The target is the Roadblock/LC7 domain-containing protein from an Anaerolineae bacterium.

Target sequence: MTTKKRSERLADALVELLRESSDIDGAAIVGVDGLVYSANVPQKALDEEMVGATSAAILGLSKRSVGQLKRGDFKQALIQGDDGNIIVTSLNEETLLIGLTPNDVNLGMAFAETRNMIATLTAIL

Starting minibinder sequence: SPEERAARDSRIAVTIRELVGELDDLSPEEQREQLEEIASLLRQIRSPRRQRIALMAVRLQIAAMPNAELRALAQRILAPVGQ

Predicted starting complex, target first:
Amino acid sequence: MTTKKRSERLADALVELLRESSDIDGAAIVGVDGLVYSANVPQKALDEEMVGATSAAILGLSKRSVGQLKRGDFKQALIQGDDGNIIVTSLNEETLLIGLTPNDVNLGMAFAETRNMIATLTAIL
Amino acid sequence: SPEERAARDSRIAVTIRELVGELDDLSPEEQREQLEEIASLLRQIRSPRRQRIALMAVRLQIAAMPNAELRALAQRILAPVGQ
Repeated sequence: MTTKKRSERLADALVELLRESSDIDGAAIVGVDGLVYSANVPQKALDEEMVGATSAAILGLSKRSVGQLKRGDFKQALIQGDDGNIIVTSLNEETLLIGLTPNDVNLGMAFAETRNMIATLTAIL
Repeated sequence: SPEERAARDSRIAVTIRELVGELDDLSPEEQREQLEEIASLLRQIRSPRRQRIALMAVRLQIAAMPNAELRALAQRILAPVGQ
């Protein structure tokens, strides 16, 4: 009997967490170096390497921004687009959670769902 | 080992991100020197996949910077990387 790999456990967790969420319809776990650990996103053609690179770039700019404005270290970013939102959250020192929402979600609920996902995912990491 | 090579490539990528974040604080001469160092570090990433991701992240970060001369300099210095 083979023990499930961490990557498989992360993928399974993302499927279940997204099934339970009403406000988050896509998620990815990305290393701070841009390497994607696991992704489950609604758009079939979404390039995994672009998700990783975009996440790392957001982290770089965001860490600099909070440092420059004396707000400590990066914790979370919300980016609102015309067709939905991106929530970038630090999971630990090495990884980020990328959450995608459709338009017109209750942001308070989306942040609460993000906290739930963090709790589950950090137990696997 | 494969794990040691991956960890080395990861550390290089994180170092590159930090160096990019410092560019706006530097003089034009220092910016050129640091961009050359970033290009050199990118070439040291052994995994082609990790190198592509790191280069893409660098370009995205620099594109967000307000300094047009820095952006143009970076485009010139980074263009040969990955060819």

All structures and changes in binding described here are a computational model's predictions, not measurements.

## Step 1: S10->N

The substitution S10->N, in the binder's first helix, ranks far lower than the starting design. Serine lies against target D33 and hydrogen-bonds to it, whereas with asparagine the model cannot place the binder reliably. The site may have little room for a larger polar group. The starting design remains the running best.

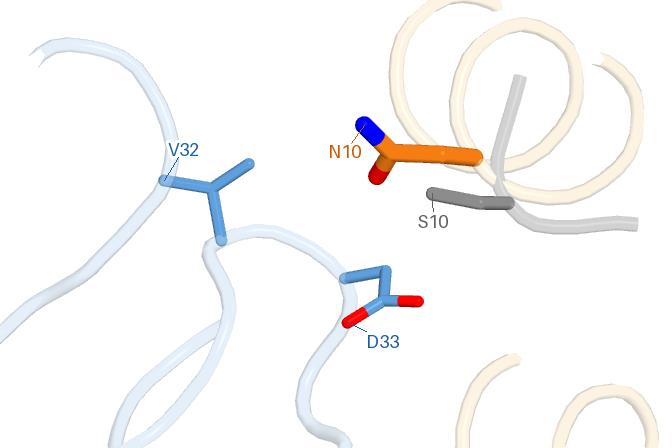
S10->N near target V32 and D33, with the old side chain in gray, the new one in orange and target residues in blue. The close-ups each come from a single predicted structure, whose polar contacts are dashed; some don't hold up in repeat predictions, and the text doesn't count them.

## Step 2: D24->L, D25->N, R50->Q, R52->E

Together, D24->L, D25->N, R50->Q and R52->E are expected to hurt greatly. Binder D24 has no stable contact, but D25 forms a salt bridge with target R64, and in helix 3, R50 and R52 pair with target D33 and E49. The variant has no dependable binding geometry and is dropped. Removing or reversing complementary charges is a likely cause, though no single substitution can be blamed.

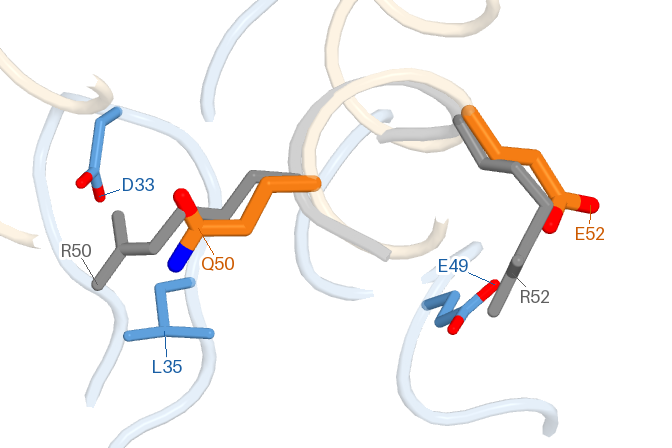
R50->Q and R52->E, overlaid on the earlier design's pose, with target D33, L35 and E49.

## Step 3: R50->Y

With R50->Y alone, the design is less likely to bind, by the model. Tyrosine cannot replace the arginine's salt bridge to target D33, and the binder's placement becomes uncertain. This suggests that the charge pair helps to anchor helix 3, and R50 stays.

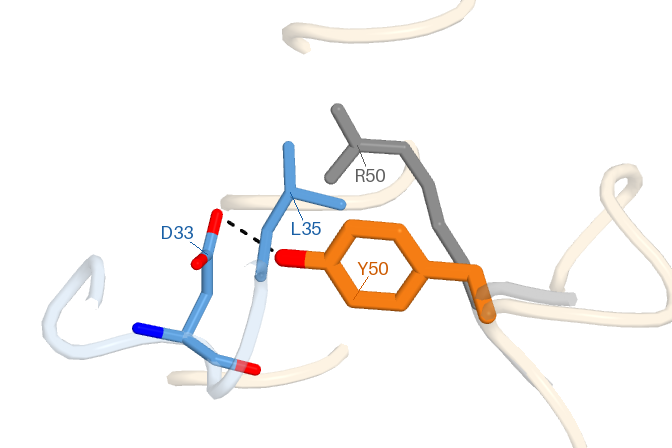
R50->Y beside target D33 and L35.

## Step 4: Q61->M

Q61->M, in helix 3, is computed to be favorable. Glutamine rests against target A57 only, while methionine also reaches G60 and L61 of the same target helix. A flexible, nonpolar side chain probably suits this hydrophobic surface better than an amide does. The variant becomes the running best.

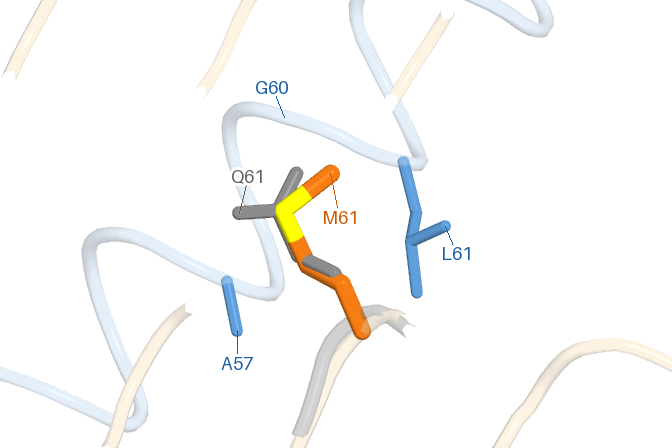
Q61->M with target A57, G60 and L61.

## Step 5: R17->S

R17->S, in helix 1, leaves the ranking essentially unchanged. Arginine hydrogen-bonds to the backbone of target V32 and lies over L59 and G60, but its positive charge sits close to that of target K63. Serine merely grazes G60. Relief from repulsion may offset the lost contacts. The running best keeps its arginine.

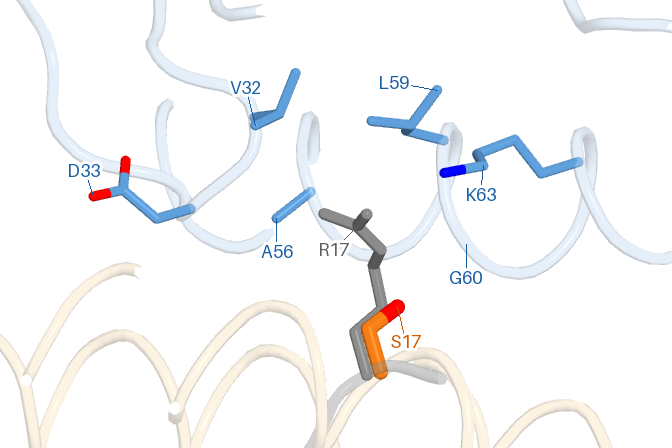
R17->S among target V32, L59, G60 and K63.

## Step 6: M56->H

The predicted effect of M56->H is negative. Both side chains sit against target M50 and A53 from helix 3, so the contacts alone do not explain the difference. A rigid, polar ring may fit this nonpolar patch less comfortably than methionine, which is retained.

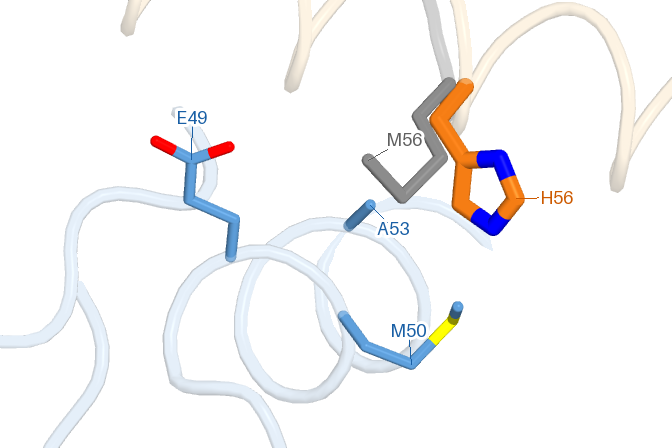
M56->H facing target E49, M50 and A53.

## Step 7: A57->P

Binder substitution A57->P is computed to be strongly unfavorable. Alanine fits against target A53, but the proline variant yields no trustworthy complex. Proline lacks the backbone amide hydrogen that a helix needs, so it probably distorts helix 3 in the middle of its binding face. Alanine stays.

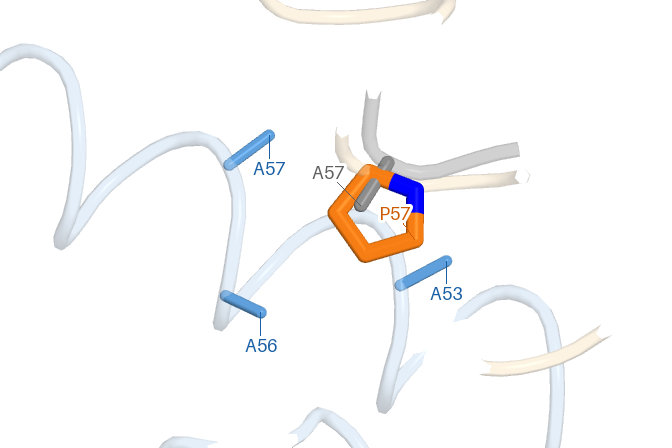
Binder A57->P opposite target A53, A56 and A57.

## Step 8: R17->I

R17->I is expected to help. Isoleucine gives up the hydrogen bond to target V32 and only brushes V32, A56 and G60, while binder V14 gains contact with target D33. Like serine, it removes the positive charge near target K63. Since serine brought no gain, the benefit may also depend on nonpolar bulk or on how the helix settles. The running best now carries I17 and M61.

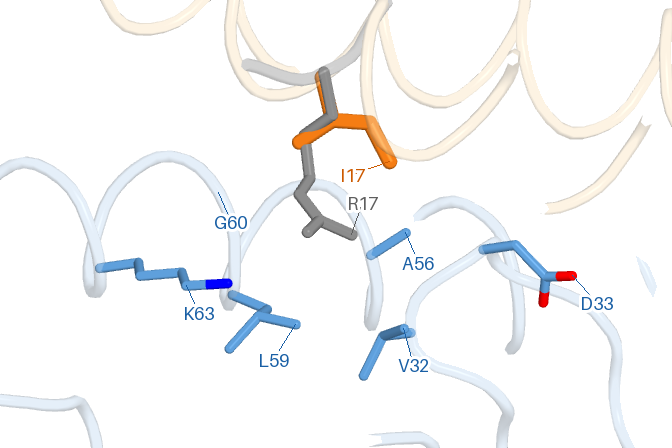
R17->I with target V32, D33, A56, G60 and K63.

## Step 9: I17->Q, G21->V, L60->N, A64->M

The combination of I17->Q, G21->V, L60->N and A64->M ranks far lower. Several contacts actually grow: Q17 hydrogen-bonds to the backbone of target V32, V21 lies against target G60, L61 and R64, and M64 meets target L61 more fully. However, N60 only skims target A53, T54 and A57, which leucine covered. Binder V14 also leaves target D33, and D25 loses a hydrogen bond to target Q68. Placing an amide on a largely nonpolar patch is a plausible cost, but its effect is not isolated. The set is discarded.

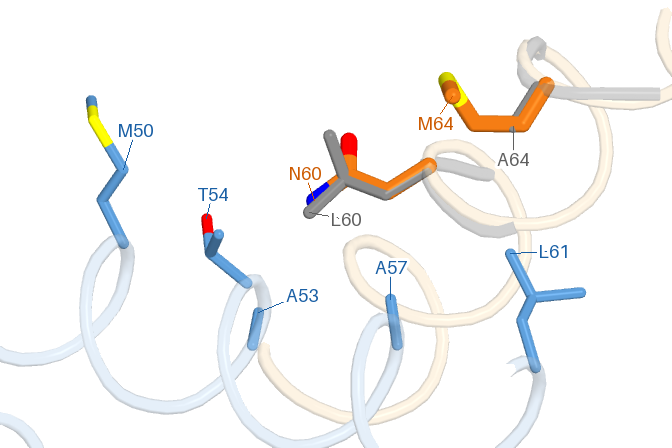
L60->N and A64->M along target A53, T54, A57 and L61.

## Step 10: I17->R, E22->R, R59->K, M61->Q

I17->R, E22->R, R59->K and M61->Q make the design much less likely to bind, by the model. R17 regains its bond to target V32, while Q61 retreats to target A57 alone. Position 22 loses a faint contact with target R64, and position 59 has no lasting contact either way. Binder D25 also parts from target Q68, and M56 from target E49. Undoing both earlier gains probably accounts for some of the decline, and none of these substitutions is kept.

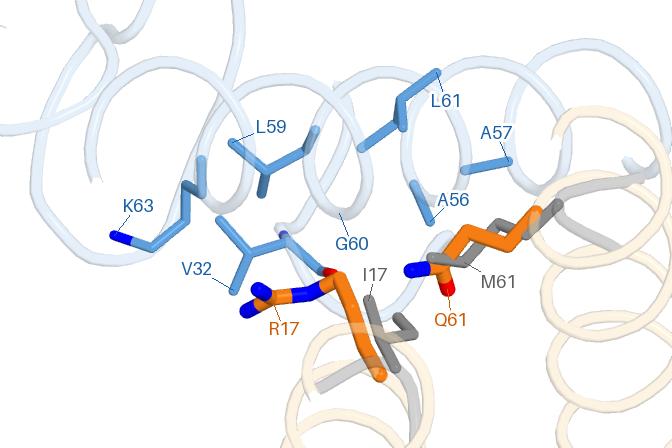
I17->R and M61->Q with target V32, A57, G60, L61 and K63.

## Step 11: M65->H

M65->H is computed to be neutral. From a binder loop, methionine just reaches target L61, and histidine makes no persistent contact. Such a marginal touch apparently contributes little, and the running best is unchanged.

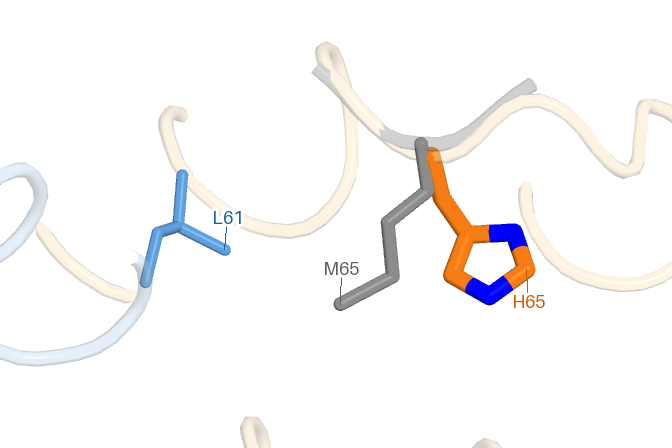
M65->H near target L61.

## Step 12: A13->E, I17->F, G21->D, R50->K

For A13->E, I17->F, G21->D and R50->K together, the predicted effect is strongly negative. In the running best, A13 and R50 both meet target D33, I17 lightly touches target V32, A56 and G60, and the G21 backbone bonds to target R64. The variant cannot be positioned with confidence and is dropped. Glutamate might repel D33, and lysine might pair with it less well than arginine, but the causes cannot be separated.

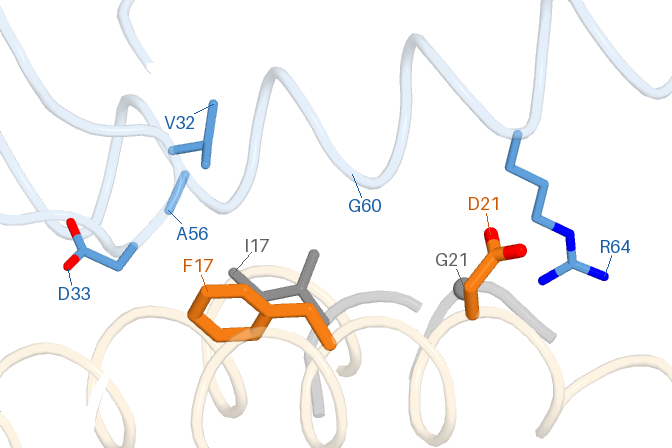
I17->F and G21->D with target V32, D33, A56, G60 and R64.

## Step 13: R49->T

R49->T ranks about level with the running best. This helix 3 arginine makes only glancing contact with target L35 and E49, and threonine keeps a light touch on E49. Although R49 forms salt bridges in the starting design, its charge seems dispensable here. The substitution is not adopted.

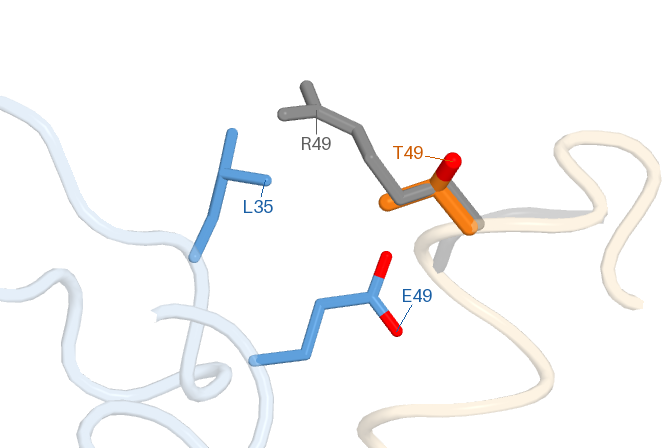
Binder R49->T beside target L35 and E49.

## Step 14: G21->E

G21->E, in helix 1, is expected to hurt. Glutamate preserves the backbone hydrogen bond to target R64 and adds both contact with target G60 and a salt bridge to K63, so the contacts do not account for the loss. Perhaps a charged side chain is costly to accommodate where the helices approach closely. Glycine stays.

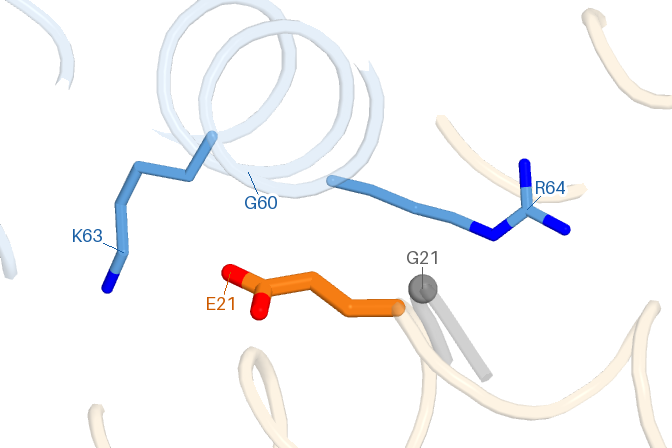
G21->E with target G60, K63 and R64.

## Step 15: R46->E

R46->E has no appreciable predicted effect. Neither residue engages the target from this binder loop, which may be why a charge reversal is tolerated. The running best keeps R46.

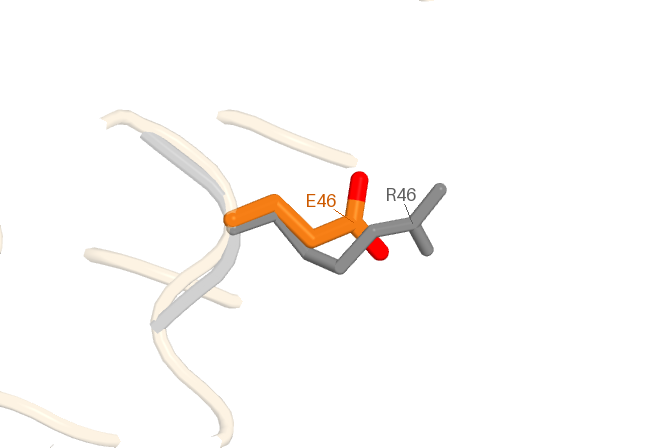
R46->E, with no target residue close enough to be drawn.

## Step 16: S10->T

S10->T is computed to be unfavorable. Threonine maintains serine's hydrogen bond and close contact with target D33, yet binder V14 loses its hold on D33, and D25 its bond to target Q68. The extra methyl group may nudge helix 1 out of place, consistent with the tight site suggested by asparagine. Serine is retained.

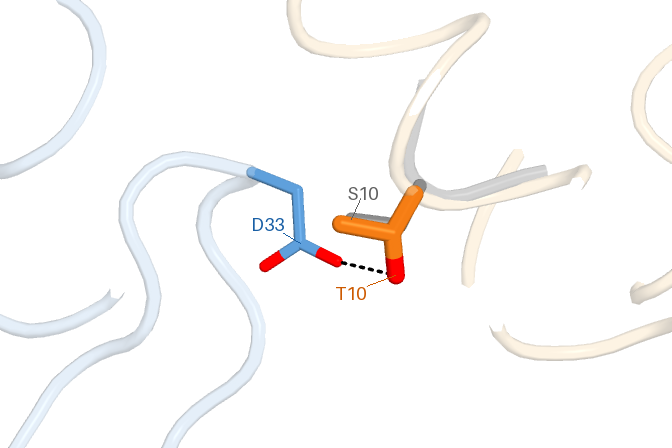
S10->T against target D33.

## Step 17: I17->Y, E18->D, V58->A, N67->D

With I17->Y, E18->D, V58->A and N67->D, the design ranks higher. Where isoleucine made light contact, tyrosine lies against target D33 and A56 and hydrogen-bonds to the D33 backbone. D18 forms a salt bridge with target K63 that the longer glutamate did not. Binder R49 also settles against target E49, while positions 58 and 67 have no stable contact before or after. Y17 and D18 are the likeliest contributors, though neither is tested alone. All four substitutions enter the running best.

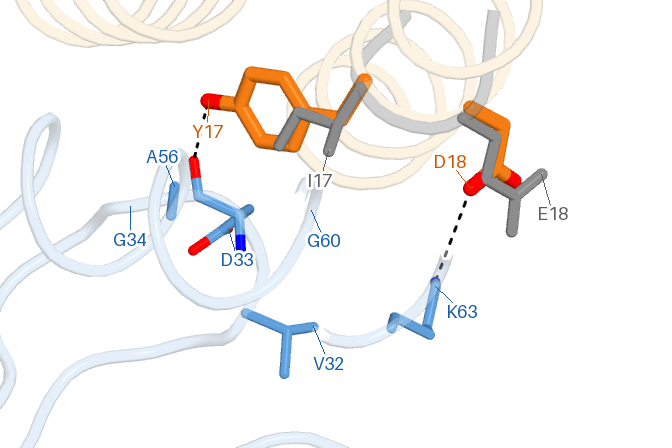
I17->Y and E18->D with target D33, A56 and K63.

## What the target wants

The best design overall combines R17->Y, E18->D, V58->A, Q61->M and N67->D. It ranks far higher than the start, and its interface is predicted with confidence.

Final sequence: SPEERAARDSRIAVTIYDLVGELDDLSPEEQREQLEEIASLLRQIRSPRRQRIALMAARLMIAAMPDAELRALAQRILAPVGQ

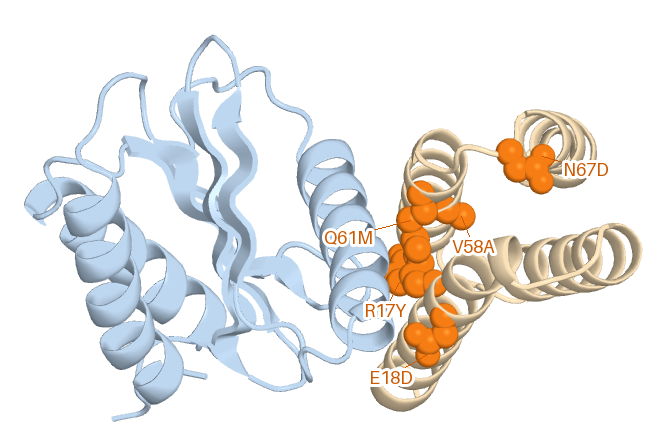
The final complex, with the target in pale blue, the binder in pale orange and side chains that differ from the start as orange spheres.

The predictions favor a nonpolar face on binder helix 3, laid along the target helix from M50 to L61. Binder I53, M56, A57, L60 and M61 supply it, with methionine preferred to histidine at 56 and to glutamine at 61. Around target D33, they favor a small serine at binder position 10 and an arginine at 50, with A13 and V14 close alongside. Position 17 does best with a sizable uncharged residue: isoleucine, or tyrosine with its accompanying substitutions.

Complementary charges flank this core. Binder D18 pairs with target K63, and D24 and D25 with target R64, which also bonds to the backbone of binder G21. At the other end, binder R49 and R52 meet the acidic patch of target E48 and E49, although R49 appears replaceable, as do loop residues R46 and M65.

The predictions argue against proline or polar replacements in the nonpolar face, larger residues at 10, glutamate in place of G21, and loss of the R50 salt bridge. Added contacts alone do not ensure better predicted binding.